Engineer: What surface does this nanobody cover on its target, a DUF910 family protein from the Terrabacteria group?

The target: MSRKINNFYDVQQLLKSYGFLIYFKNPEDMYEMIQQEISSLYQYELLSKEEYLKCTLIINQRRNEQK

The starting binder: EVQLLESGGGEVQPGGSLRLSCAASGFLFNVIGQSWYRQAPGKQREWVSTISIGGITRYAESVKGRFTISRDNAKNTLYLQMSSLRAEDTAVYYCATLTVRMVGGRPQYTRYWGQGTLVTVKP

Backbone model:
């Protein structure tokens, strides 16, 4: 069973399922932390390459839209 | 202190099967995943398979369809069922357990390693 990762909410829920709670007022700090955590989960083999790339794309798209 | 101990290694003919076990001797909390790695002579340790705390399994391409990772929570034991073994599967196999602790709002990862069990697939 593969994980659905279609939007930024799905990325947040993924991190929450591992116990990560992200609380930042500064959106850029939030995006950087979320990307770091996604990278760590990939480094430790908890995410596939496909999942990692989807999360990274979604994070970057959200960053660009929030400007 | 937590120790991980692998067992089930040995010699096997090509095409054969083995089941590796990894038992923990203590308690780990905040486990987010468990994995098998292997290291062949003269090579770097490489990832084989992972099972997440939620039960999602992942496999290296080289072992997909031949290896199955599973966990028995009642026995606190991680397994790797290996079948259709090939000479290139010869390696010392290590189990690893990944934990996480939040320190100051940031995750701190700790990985525990077993001692390894040798799998030899005869030429």

Analyst: It covers a patch of helices and adjoining loops, where the target's Tyr18, Phe20, Tyr44 and Leu46 lie alongside acidic Glu37 and Glu45. Numbering is sequential along each chain, with no antibody scheme. All structures and outcomes here are computed, and none has been measured.

Engineer: How does the binder take phenylalanine in place of Ser52 and leucine in place of Ile56?

Analyst: In CDR2, Ser52 grazes target Tyr18 and Leu46, and Ile56 brushes target Arg3. The mutant is computed to be unfavorable, so the start remains our working design. No reliable pose emerges, though the ring may be too bulky.

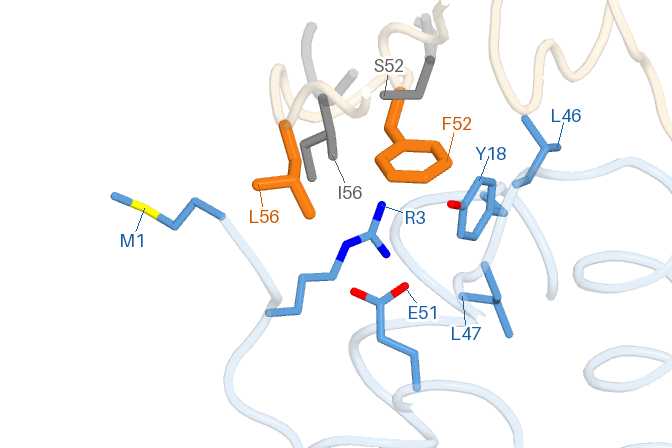
Phenylalanine in place of Ser52 and leucine in place of Ile56 near target Arg3, Tyr18 and Leu46, with old side chains gray, new ones orange and target residues blue. These views use one predicted model apiece and draw its polar contacts as dashes; the text counts only contacts that most of the models share.

Engineer: And glycine in place of Ser52, with tryptophan in place of Tyr109?

Analyst: Tyr109, in CDR3, rests against target Phe20, Ser40 and Tyr44 and hydrogen-bonds to Glu37. This pair is computed to be neutral and is not kept. Tryptophan adds target Leu41 but loses the hydrogen bond, perhaps an even trade. Glycine only skims target Leu46.

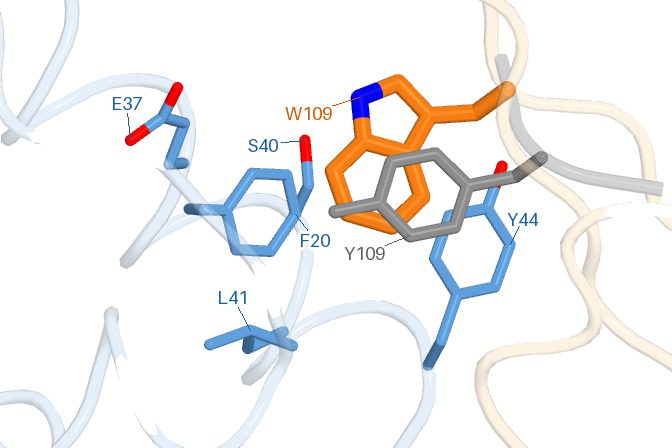
Tryptophan in place of Tyr109, among target Phe20, Glu37, Leu41 and Tyr44.

Engineer: What about asparagine in place of Arg58 and leucine in place of Met102?

Analyst: Arg58, in CDR2, forms a salt bridge with target Glu45, hydrogen-bonds to its backbone, and lies against it, Leu47 and Ser48. Met102, in CDR3, grazes target Phe20. The result is computed to be unfavorable. The pose is uncertain, but a short, neutral asparagine cannot keep a salt bridge.

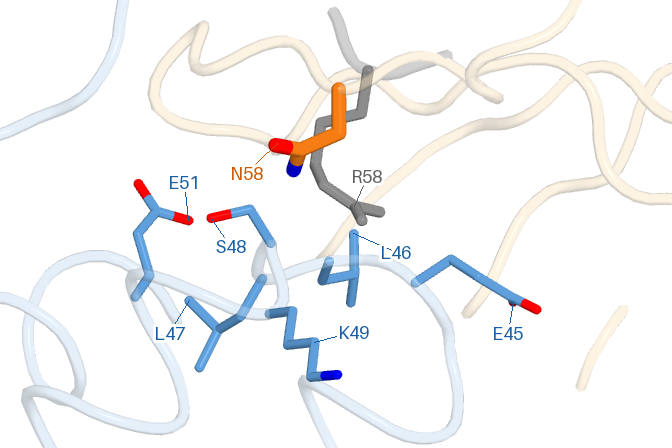
Asparagine in place of Arg58, beside target Glu45, Leu47 and Ser48.

Engineer: Lysine in place of both Pro107 and Arg111?

Analyst: These CDR3 residues touch target Glu37 and Tyr44, respectively. The effect is computed to be neutral, and the working design stands. Lys107 pairs with Glu37 and reaches target Phe20, while Lys111 hardly meets Tyr44, so gain and loss may cancel.

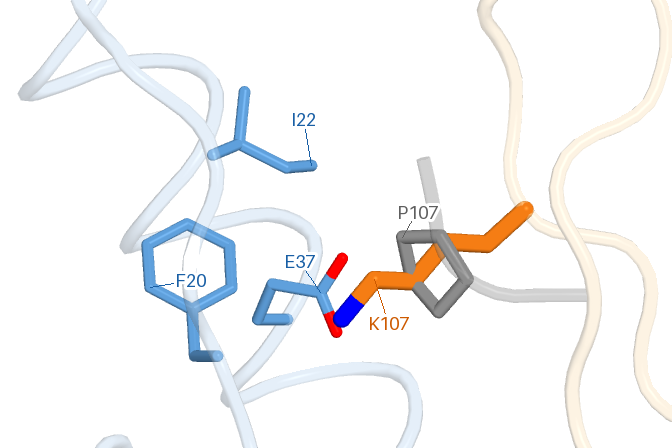
Lysine in place of Pro107, near target Phe20 and Glu37.

Engineer: Methionine in place of Ile32, plus tyrosine in place of Arg58?

Analyst: Ile32, in CDR1, sits against target Tyr18 and Leu46, while Arg58 holds target Glu45. Together the mutations are computed to be neutral, and neither is kept. Without a dependable pose, contacts cannot explain why losing arginine is tolerated here.

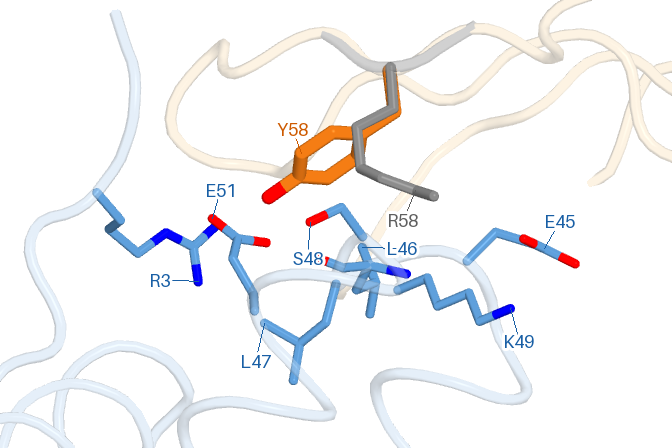
Tyrosine in place of Arg58, overlaid on the earlier pose near target Glu45 and Ser48.

Engineer: What happens with asparagine in place of Thr50 and isoleucine in place of Arg106?

Analyst: Thr50, in CDR2, meets target Glu45 and Leu46, and Arg106, in CDR3, just reaches target Met33. This mutant is computed to be unfavorable. Its placement is unclear, though losing threonine's methyl group might weaken the packing.

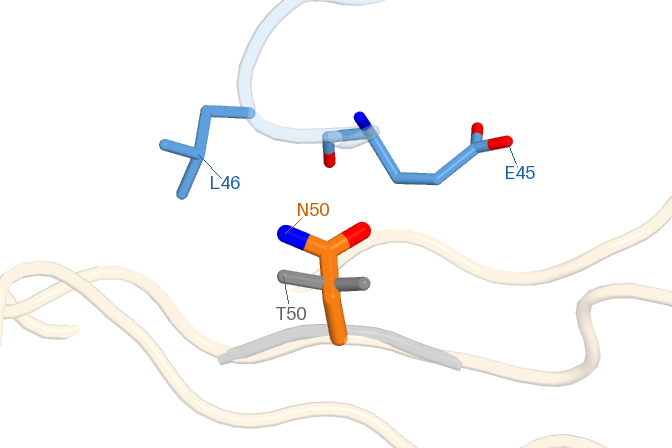
Asparagine in place of Thr50, overlaid on the earlier pose beside target Glu45 and Leu46.

Engineer: Valine in place of Arg58 and phenylalanine in place of Leu98?

Analyst: Leu98, in CDR3, leans on target Tyr44, next to Arg58's partner Glu45. Replacing both is computed to be unfavorable. There is no trustworthy pose; either the missing charge or crowding by the ring could be responsible.

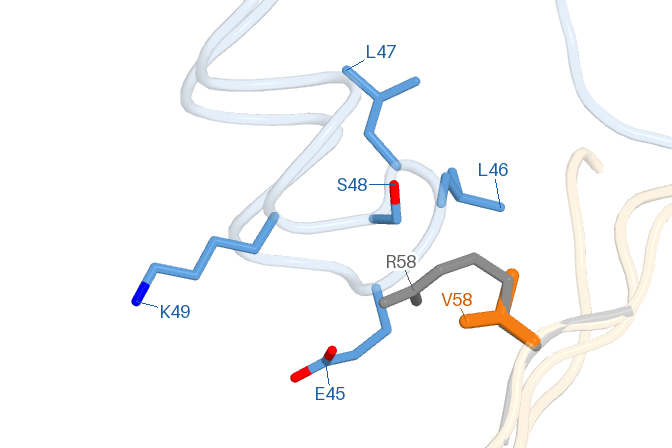
Valine in place of Arg58, overlaid on the earlier pose near target Glu45 and Leu47.

Engineer: Arginine in place of Thr50, with tyrosine in place of Ser52?

Analyst: Both small residues lie by target Leu46. The combination is computed to be unfavorable. The binder finds no settled position, possibly because two large side chains overfill that space.

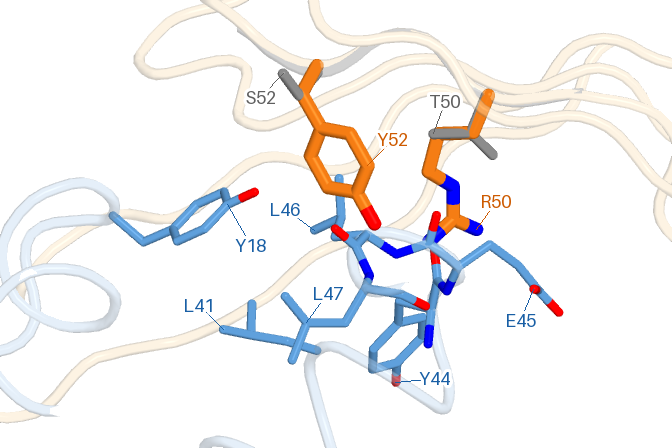
Arginine in place of Thr50 and tyrosine in place of Ser52, overlaid on the earlier pose near target Tyr18, Glu45 and Leu46.

Engineer: How about threonine in place of Val100 and leucine in place of Arg106?

Analyst: Val100, in CDR3, contacts target Phe20, and Arg106 skims target Met33. This pair is computed to be favorable and enters the working design. Threonine, shaped like valine, keeps Phe20, and leucine settles against Met33, although binder Arg58 packs less against target Glu45. The new hydrophobic contact may help, but neither mutation is tested alone.

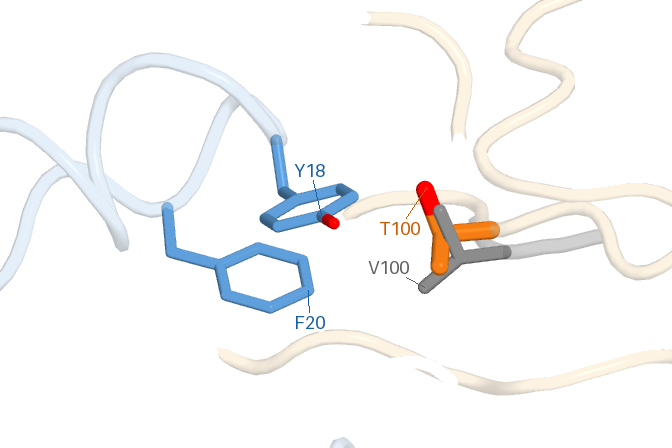
Threonine in place of Val100, beside target Tyr18 and Phe20.

Engineer: Arginine in place of Ser52 and lysine in place of Arg58?

Analyst: Ser52 now lightly touches target Arg3, Tyr18 and Leu46, and Arg58 retains both bonds to target Glu45. The mutant is computed to be strongly unfavorable. No clear pose results, but Arg52 might repel target Arg3, and lysine may not reproduce arginine's two bonds.

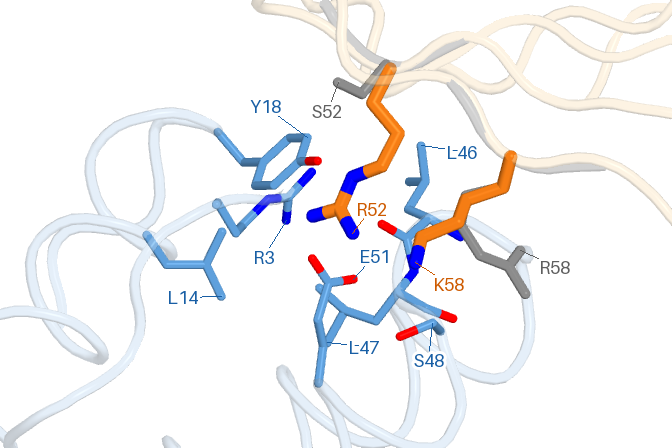
Arginine in place of Ser52 and lysine in place of Arg58, overlaid on the earlier pose near target Arg3, Tyr18 and Leu46.

Engineer: And lysine in place of Arg58 with valine in place of Ile32?

Analyst: Ile32 still rests on target Tyr18 and Leu46. This too is computed to be strongly unfavorable, with the geometry unresolved. The shared lysine suggests that charge alone is insufficient at position 58, though the shorter valine could also cost packing.

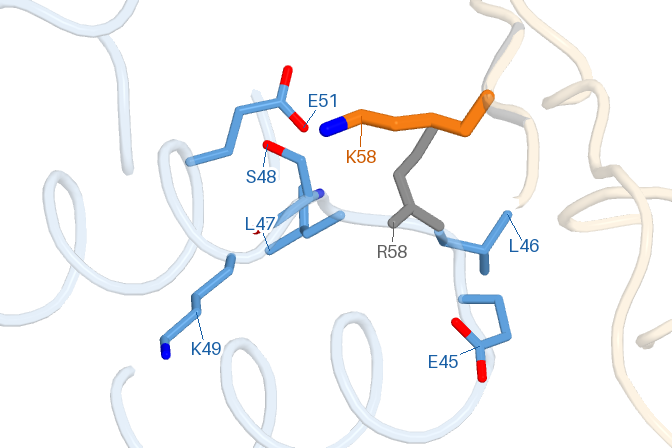
Lysine in place of Arg58, overlaid on the earlier pose beside target Glu45 and Ser48.

Engineer: What does aspartate in place of Gly54 do?

Analyst: Gly54, in CDR2, has no consistent target contact. The mutation is computed to be favorable and is carried forward. Asp54 forms a salt bridge with target Arg3, which also gains a hydrogen bond from binder Ser52. As the only mutation, aspartate earns the credit, probably by securing that arginine.

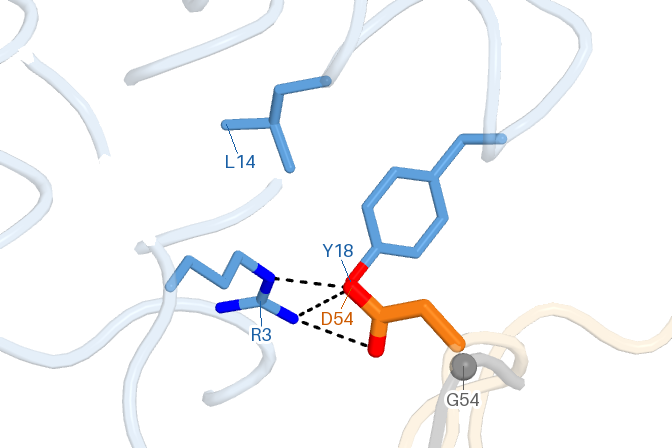
Aspartate in place of Gly54, near target Arg3, Leu14 and Tyr18.

Engineer: Serine in place of Phe29, with arginine back in place of Leu106?

Analyst: Phe29, in CDR1, makes no lasting contact, while Leu106 lies against target Met33. The pair is computed to be favorable and joins the working design. Ser29 also lacks a steady partner, and arginine keeps the Met33 packing, so contacts do not explain the gain. Leucine is apparently dispensable there.

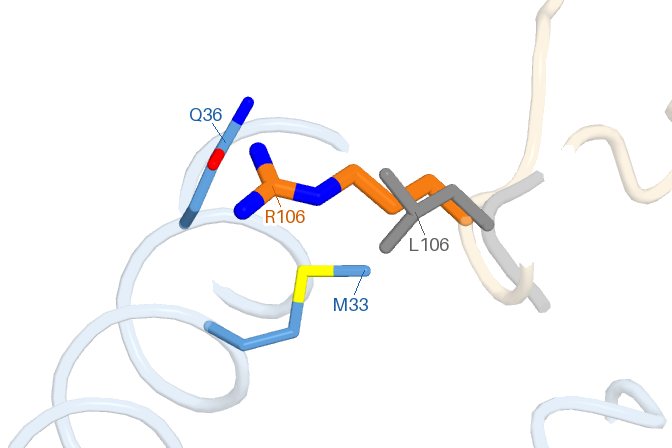
Arginine in place of Leu106, beside target Met33 and Gln36.

Engineer: Lysine in place of Ile56 and asparagine in place of Arg58?

Analyst: Ile56 now rests on target Met1 and Ser2, and Arg58 grips target Glu45. The outcome is computed to be unfavorable. Lys56 pairs with target Glu51 but approaches the like-charged Arg3, and Asn58 only grazes the Glu45 loop. Those costs seem to outweigh new bonds from binder Tyr37 and Arg111 to target Glu45, and from binder Ser52 to target Tyr18.

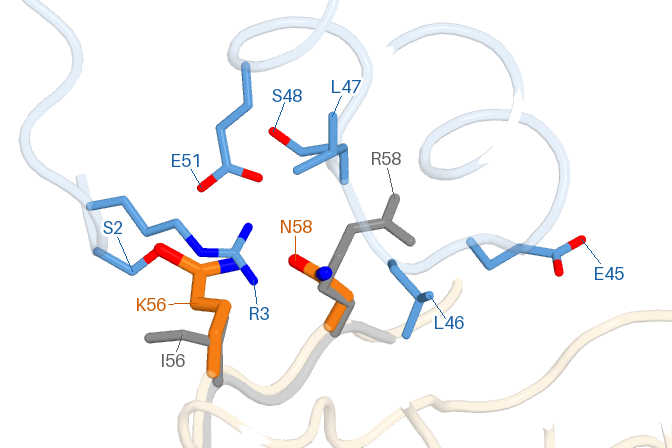
Lysine in place of Ile56 and asparagine in place of Arg58, near target Arg3, Glu45 and Glu51.

Engineer: Isoleucine in place of Thr50, plus serine in place of Arg58?

Analyst: Both existing residues engage target Glu45. Changing them is computed to be strongly unfavorable. Isoleucine touches target Glu45 and Leu46, but serine holds nothing steadily, so the added packing probably cannot repay the lost bonds.

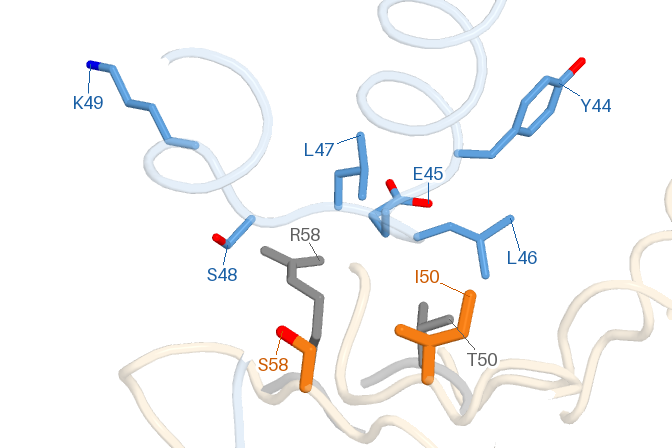
Isoleucine in place of Thr50 and serine in place of Arg58, around target Glu45 and Leu46.

Engineer: Glycine in place of Met102?

Analyst: Met102 only brushes target Gly19 and Phe20. Removing its side chain is computed to be unfavorable. Glycine loses those contacts, although binder Ser52 gains a hydrogen bond to target Tyr18. The light touch may matter, or glycine may loosen CDR3.

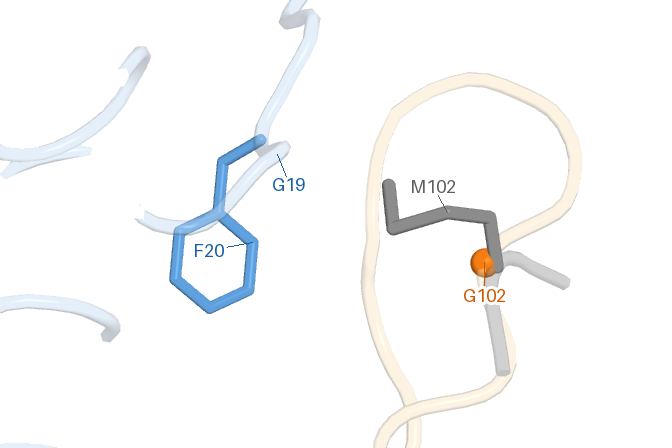
Glycine in place of Met102, near target Gly19 and Phe20.

Engineer: What about threonine in place of Ile56 and glutamine in place of Arg111?

Analyst: Ile56 contacts target Met1 and Ser2, and Arg111 lies on target Tyr44. This mutant is computed to be favorable, and both mutations stay. Thr56 sits against target Arg3, and Gln111 keeps Tyr44. Binder Thr50 regains target Leu46, and binder Ser52 hydrogen-bonds to target Tyr18. CDR2 may seat better, but the two effects cannot be separated.

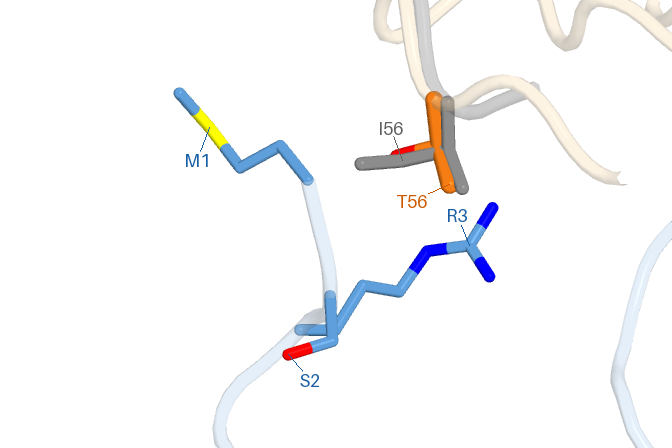
Threonine in place of Ile56, beside target Met1, Ser2 and Arg3.

Engineer: Which design ranks highest overall?

Analyst: The one carrying Ser29, Asp54, Thr56, Thr100 and Gln111. It is computed to be far more favorable than the start, with a confidently predicted interface.

Its sequence: EVQLLESGGGEVQPGGSLRLSCAASGFLSNVIGQSWYRQAPGKQREWVSTISIDGTTRYAESVKGRFTISRDNAKNTLYLQMSSLRAEDTAVYYCATLTTRMVGGRPQYTQYWGQGTLVTVKP

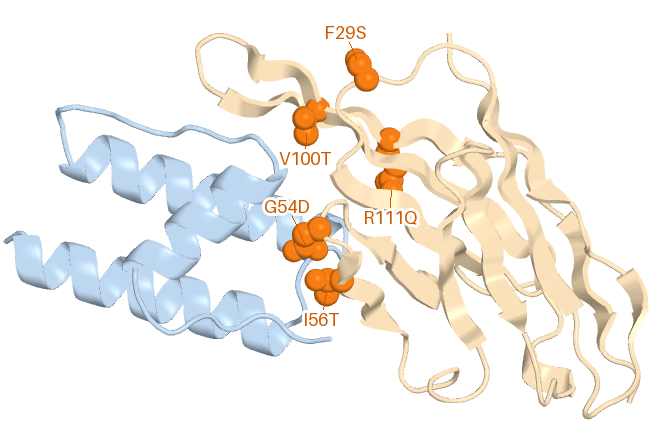
The whole final complex, with the target pale blue, the binder pale orange and side chains that differ from the start as orange spheres.

Engineer: So what does this target want from a binder?

Analyst: The predictions favor complementary charges in CDR2: arginine at 58 for target Glu45, and aspartate at 54 for target Arg3. Small, polar Thr50, Ser52 and Thr56 fit around them, while binder Ile32 covers target Tyr18 and Leu46, and framework Trp47 meets target Glu45. In CDR3, Leu98, Thr100, Pro107, Tyr109 and Gln111 cover target Phe20 and Tyr44. Binder Tyr109 also hydrogen-bonds to target Glu37, and binder Arg106 to target Gln36.

They disfavor glycine at 102 and, judging only from paired mutations, bulky residues at 50 and 52 and lysine or short side chains at 58.